Client: The target is an HTH LytTR-type domain-containing protein from Coriobacteriales, possibly just one domain of it: MMMSTSHLTVQRGSALVRLPLASIIYLESQHHYLVIHTPSGAFRLREKISAYAARLAGEGFTRIHRYYVVNDAWVSRRSAAAVELTTGDQLPVGRRYRL

The starting binder is an antibody Fv: VH: QVQLQESGPGLVAPSQSLSITCTVSGFSLTKYAVNWVRQPPGKGLEWLGMIVPDGTTYYNSALKSRLSISKDNSKSQVFLKMNSLHTDDTARYYCARRKNKGFGYWGQGTTVTVSS VL: DIVLTQSPASLSASVGETVTITCRASGNVYRYLAWYQQKQGKSPQLLVYYASNLADGVPSRFSGSGSGTQYSLKINSLQPDDFGSYYCQHTYPEITFGGGTKLEIK

Predicted starting complex, target first:
Amino acid sequence: MMMSTSHLTVQRGSALVRLPLASIIYLESQHHYLVIHTPSGAFRLREKISAYAARLAGEGFTRIHRYYVVNDAWVSRRSAAAVELTTGDQLPVGRRYRL
Amino acid sequence: QVQLQESGPGLVAPSQSLSITCTVSGFSLTKYAVNWVRQPPGKGLEWLGMIVPDGTTYYNSALKSRLSISKDNSKSQVFLKMNSLHTDDTARYYCARRKNKGFGYWGQGTTVTVSS
Amino acid sequence: DIVLTQSPASLSASVGETVTITCRASGNVYRYLAWYQQKQGKSPQLLVYYASNLADGVPSRFSGSGSGTQYSLKINSLQPDDFGSYYCQHTYPEITFGGGTKLEIK
């Protein structure tokens, strides 16, 4: 039995990049890209946010908006309309994603 | 209201260490990260690192070997320590918190001069 | 790593003039760019985030624009309080600031 992985592995060109899940703050859908936000930088993939929302749903990530998935570990406060991150940034909660 | 205030040693000799304290109010260190930024005289700003609510730290890679950030949540204090000082480390040191996807809250800064 | 080059390094202007300061990135920063004002002897203050959004309390005579590698801060109808230094910042990661532009009264 394998331990649960703590990484998200993504393809960038011919290389695989391993991103620790704990370092992922949130995911953002931006035009033709999925943007993975970390404290050390952003990673841009030609991927759909819905696919990653599904892959990460059991890993403490929450879809809060058609354009955003947050890591719950980086959430400071959540209201009906917004999530505040521990970074101090605020993201909107979409109407269809309210609890 | 959110406030940050730095307190540091002023003058420090080369090869020694500096220690700076950031005292915060208007928010909890269990809820928000705090960042350190410095500015050499007449020059631009340089991010040093941050500490997040669970105590995890992230550092400017160029300075990582000399930096240590810690905090005391109950005292609302964040600590910056830098070892092996050079005269190039002379700067005004700030603690800051993000808002609106930028550093929206800044302390007043404290000047540290590294000189013989 | 991204390098931000601001221009001009300094400029002189009169009250009532309109000025534009530029920030060129060595690579695409995808509008993750902020602008700060710093008055002499004071801490920086956030003016603009995500290239074009004004921070709370910033007068509408300030505006940010740009995409890709080219960004600008425009200040319409300069007021006496607008003189000081201006910095751009690549906000993601937050380790990179521009070298600054000093705006002086003529």

Where does it sit?

Consultant: It covers target strand residues including Q30, H37, A42, R44, S76, E84, G88 and D89, and loop residues including P39, W74, T86 and T87. The heavy chain (HC) lies mainly over W74, S76 and the stretch from E84 to D89, while the light chain (LC) faces Q30, H37, A42 and R44. Residues labelled HC or LC are the binder's, and numbering runs sequentially along each chain. All structures and binding outcomes here are predicted by a model, not measured.

Client: What does HC K31L with LC P93G do?

Consultant: This variant comes out ahead in the prediction and becomes the best design so far. HC 31, in CDR-H1, keeps its backbone hydrogen bond to target S76. LC G93 only grazes target S40 to A42, but neighbouring LC E94 gains a backbone hydrogen bond with S40. Replacing rigid proline may let CDR-L3 settle, though neither swap is tested alone.

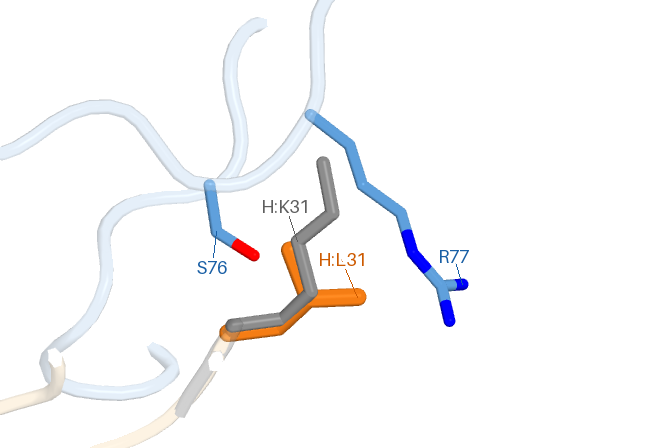
HC K31L beside target S76 and R77, with the old side chain gray, the new one orange and target residues blue. The close-ups each come from a single predicted structure, whose polar contacts are dashed; only those that persist from model to model count as bonds in the text.

Client: And HC R98E/LC Y32W on top of that?

Consultant: Predicted binding is much weaker, so both swaps are dropped. HC R98, in CDR-H3, rests on target T87 and forms a salt bridge with D89. LC Y32 hydrogen-bonds to target E28 and Q30 and lies against H37. The variant cannot be placed reliably. Glutamate could repel D89, but the bulkier tryptophan may also contribute.

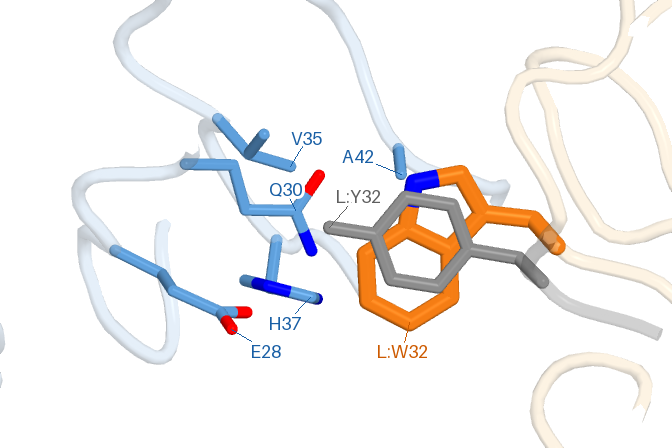
LC Y32W with target E28, Q30, V35, H37 and A42.

Client: How about HC P53Q?

Consultant: Predicted affinity increases, and the swap is kept. Proline at this CDR-H2 position simply leans on target T86. Glutamine lies against both W74 and T86, and hydrogen-bonds to T86 and the backbone of A73, so its polar tip seems well matched to this loop region. HC K101 also gains a salt bridge with target D89, while HC Y58 loses touch with W74.

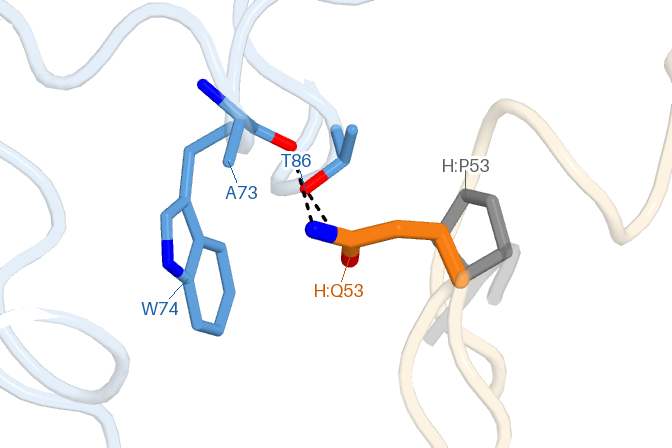
HC P53Q among target A73, W74 and T86.

Client: What about HC Y32W/LC Y50R?

Consultant: That pair falls far behind in the prediction. HC Y32 fits against target S76, E84, T86 and G88 and hydrogen-bonds to E84, whereas LC Y50 just brushes target Q30. No dependable pose emerges for the variant. Tryptophan lacks the hydroxyl and may crowd a snug site, but the arginine cannot be cleared of blame.

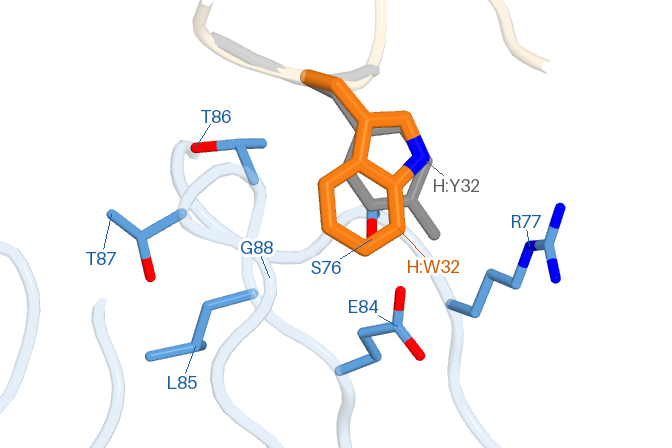
HC Y32W laid onto the earlier design's pose, with target S76, R77 and E84 to G88.

Client: And HC R98F/LC Y32T/LC E94V?

Consultant: Predicted affinity is far lower, and the placement is again uncertain. Phenylalanine cannot form the salt bridge to target D89, and threonine is probably too short to reproduce LC Y32's contacts with target E28, Q30 and H37. LC E94 has only a glancing contact with target S40. The three effects cannot be separated.

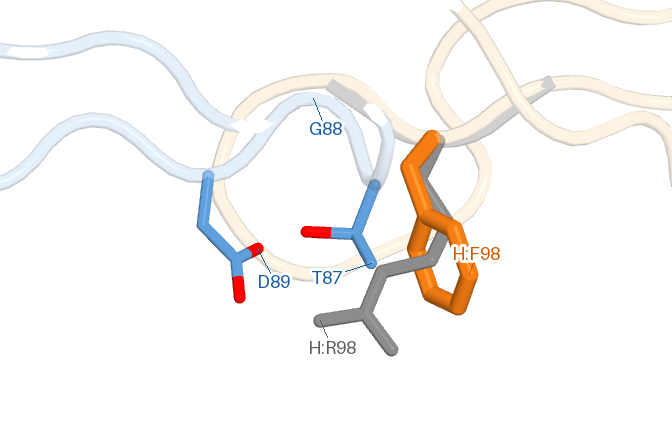
HC R98F laid onto the earlier design's pose, with target T87, G88 and D89.

Client: What happens with HC V52D?

Consultant: The swap is expected to reduce affinity sharply. Aspartate still sits against target W74, as valine does, but burying a negative charge beside an aromatic ring is probably costly. HC K101 loses its salt bridge to target D89, and new contacts from HC M50 to target W74 and LC Y32 to target V35 do not compensate.

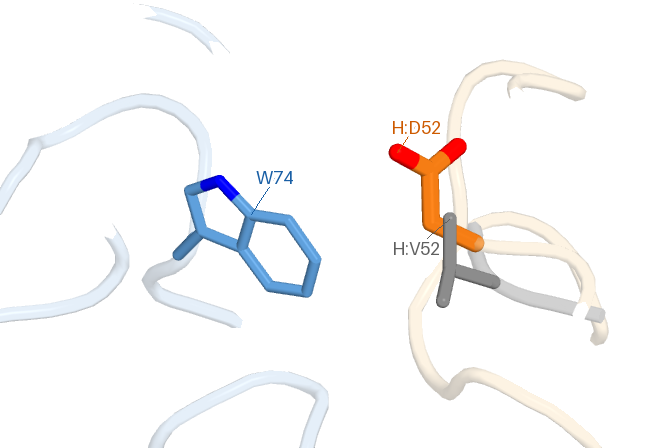
HC V52D against target W74.

Client: And LC E94I?

Consultant: Predicted binding is essentially unchanged, so glutamate stays. Either residue only skims target S40, which suggests that this side chain matters little to the interface.

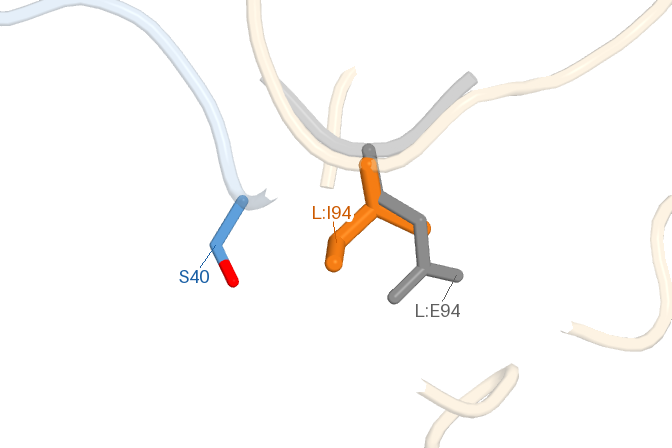
LC E94I near target S40.

Client: How does HC Q53L fare?

Consultant: It comes out far behind in the prediction, with no trustworthy pose. Leucine is close to glutamine in size but cannot make its side-chain hydrogen bonds to target A73 and T86. Nonpolar bulk may leave those polar groups covered and without partners.

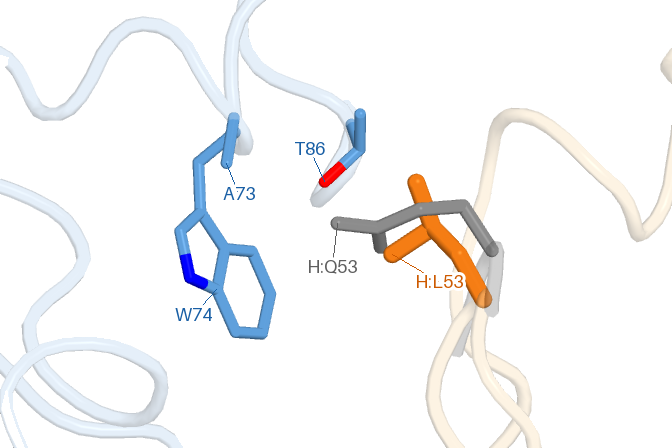
HC Q53L with target A73, W74 and T86.

Client: What about HC R97S?

Consultant: Predicted affinity decreases steeply, and the complex is no longer modelled with confidence. HC R97 hardly meets target E84, so direct contacts do not explain this. It may support the shape of CDR-H3 or offer positive charge near the acidic patch.

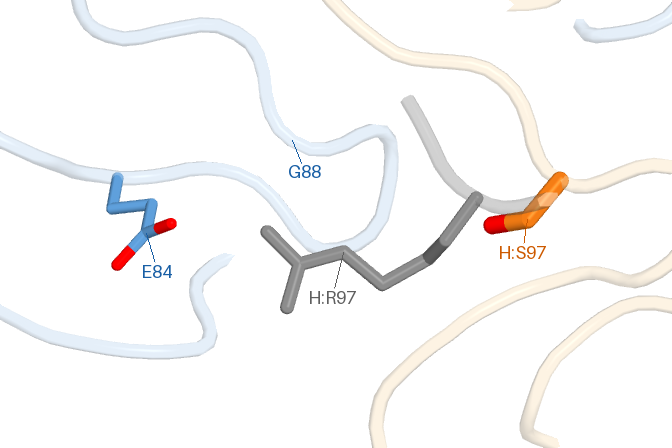
HC R97S near target E84 and G88.

Client: And HC L31D/LC Y32D?

Consultant: The variant comes out about level in the prediction and is not adopted. At HC 31, packing on target S76 gives way to a backbone hydrogen bond. LC D32 keeps none of tyrosine's contacts with target E28, Q30 and H37, and LC Y92 leaves target R44. Unless the swaps offset each other, LC Y32 is dispensable, which points toward HC R98 as the problem in the earlier variants that change both.

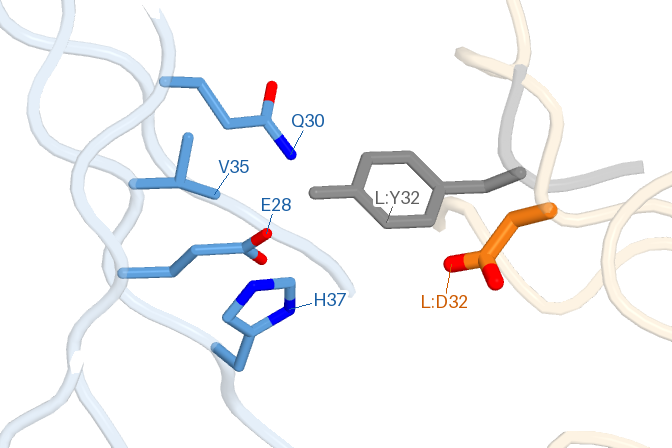
LC Y32D with target E28, Q30, V35 and H37.

Client: What does HC Y58N do?

Consultant: Predicted binding is considerably weaker. The tyrosine ring lies on target P39, a favorable kind of pairing, while the smaller asparagine scarcely reaches P39 and S40. The interface seems to shift: LC Y92 trades target R44 for H37 and T38, and the salt bridge from HC K101 to target D89 disappears.

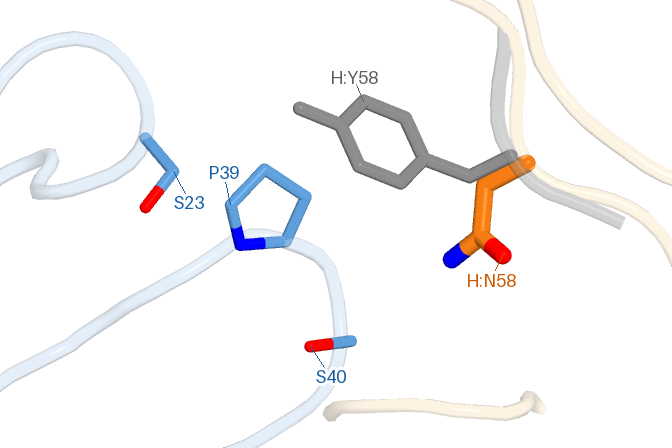
HC Y58N with target S23, P39 and S40.

Client: How about HC R98T/HC N100Y/LC Y30F?

Consultant: Together they are expected to reduce affinity greatly. HC T98 hydrogen-bonds to the backbone of target T87, but the salt bridges to D89 from both HC 98 and HC K101 are gone. HC Y100 lacks asparagine's backbone bond with target G88 and only grazes D89. LC F30 rests on target R44 just as tyrosine does, so the CDR-H3 swaps are the likelier cause.

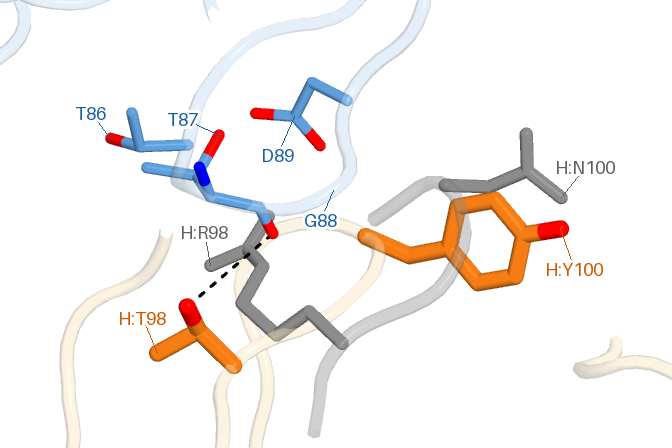
HC R98T/HC N100Y with target T86 to D89.

Client: And HC A33L?

Consultant: Predicted affinity is higher, making this the best design so far. The backbone hydrogen bond with target T86 survives, and the longer side chain now reaches T87. Leucine probably fills space that alanine leaves empty.

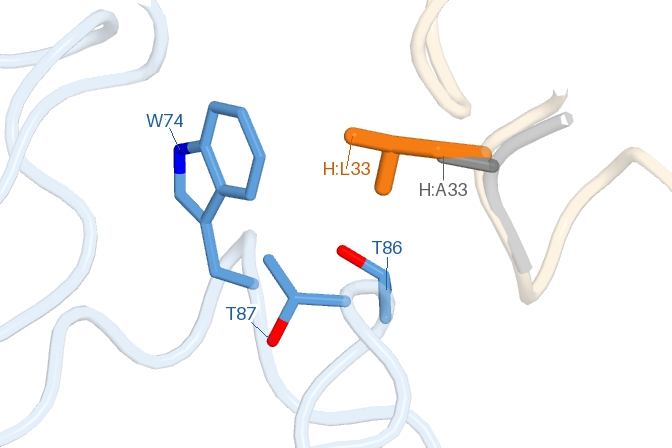
HC A33L with target W74, T86 and T87.

Client: What if HC Q53P restores the proline?

Consultant: Predicted affinity decreases, so glutamine stays. Proline retains packing on target T86 but gives up W74 and both hydrogen bonds. Heavy-chain bonds to target S76, T87 and D89 also go, despite a new one from LC Y50 to target Q30. Proline's loss is milder than leucine's, perhaps because it puts less nonpolar bulk at a polar spot.

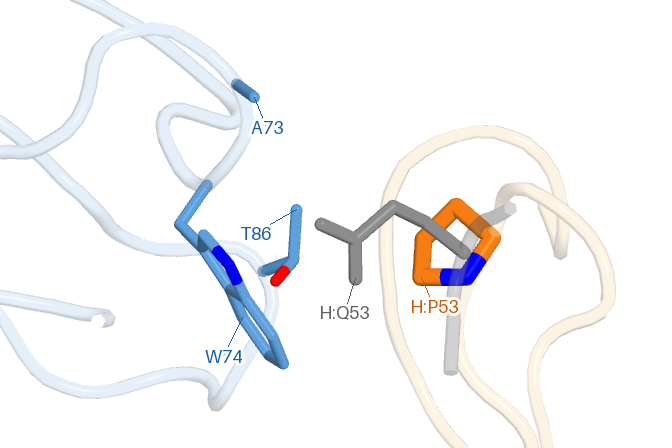
HC Q53P with target A73, W74 and T86.

Client: And LC G93W?

Consultant: Predicted affinity holds about steady, and glycine remains. Tryptophan settles on target P39 and S40, and LC Y92 gains H37. However, three hydrogen bonds vanish: HC K101 to target Y26, LC Y32 to target Q30, and LC Y92 to the target A42 backbone. The gains and losses appear to cancel.

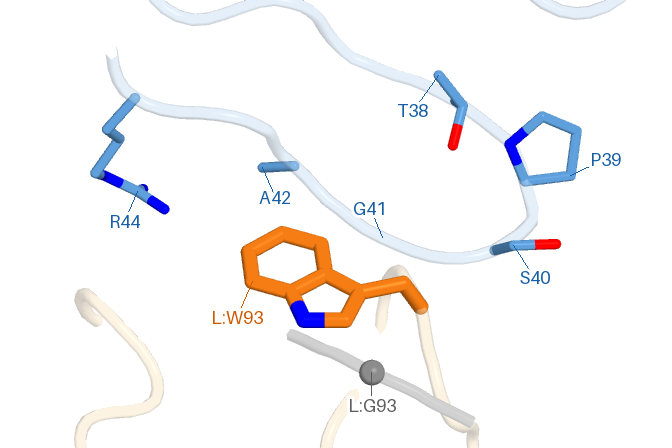
LC G93W with target T38 to A42 and R44, the old binder laid onto the new pose.

Client: What about HC V52I/HC N100G/LC Y92Q?

Consultant: This combination is expected to enhance affinity, and all three swaps are kept. HC I52 preserves the nonpolar contact with target W74. HC G100 makes backbone hydrogen bonds with target T87 as well as G88, perhaps through added flexibility. LC Q92 gives up packing on target A42 and R44 but still bonds to the A42 backbone. LC G93 gains a backbone bond with target S40 and HC K101 packs against D89, while HC Y32 leaves target G88 and HC R98 loses a bond to T87. No single swap can take the credit.

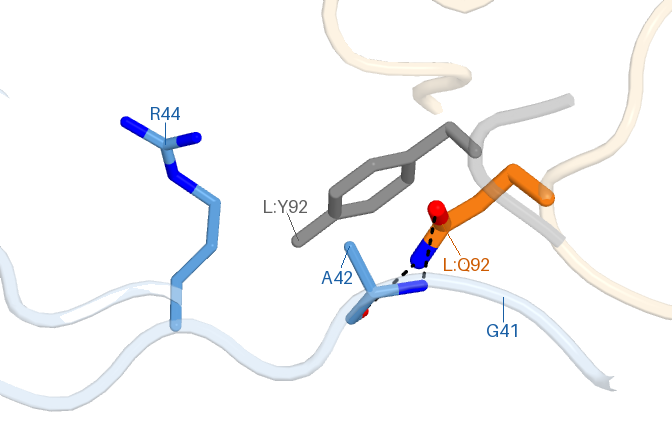
LC Y92Q with target G41, A42 and R44.

Client: Which design is best overall?

Consultant: That last variant, carrying HC K31L/A33L/V52I/P53Q/N100G and LC Y92Q/P93G. Its predicted binding is much stronger than the starting design's, and its interface is modelled confidently: VH: QVQLQESGPGLVAPSQSLSITCTVSGFSLTLYLVNWVRQPPGKGLEWLGMIIQDGTTYYNSALKSRLSISKDNSKSQVFLKMNSLHTDDTARYYCARRKGKGFGYWGQGTTVTVSS VL: DIVLTQSPASLSASVGETVTITCRASGNVYRYLAWYQQKQGKSPQLLVYYASNLADGVPSRFSGSGSGTQYSLKINSLQPDDFGSYYCQHTQGEITFGGGTKLEIK

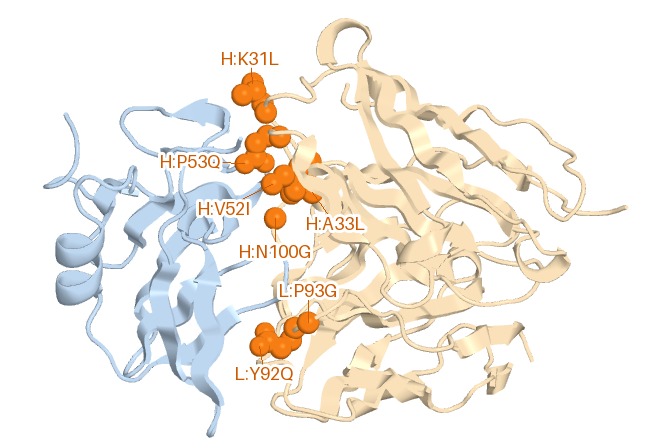
The whole final complex, with the target pale blue, the binder pale orange and side chains that differ from the start as orange spheres.

Client: So what does this target want from a binder?

Consultant: The predictions favor an interface carried mainly by the heavy chain. Around target W74, T86 and T87, they favor leucine at HC 33, a branched nonpolar residue at HC 52, and glutamine's hydrogen bonds at HC 53. Target P39 suits the aromatic ring of HC Y58, and HC R97 is worth keeping despite its slight contact. Variants with several swaps also support HC Y32 against target E84, positive HC R98 opposite D89 alongside HC K101, and glycine at HC 100. LC 32, 93 and 94 look more forgiving.

The changes to avoid are aspartate at HC 52, leucine or proline at HC 53, a small polar residue at HC 58 or 97, and probably anything that removes positive charge from around target D89.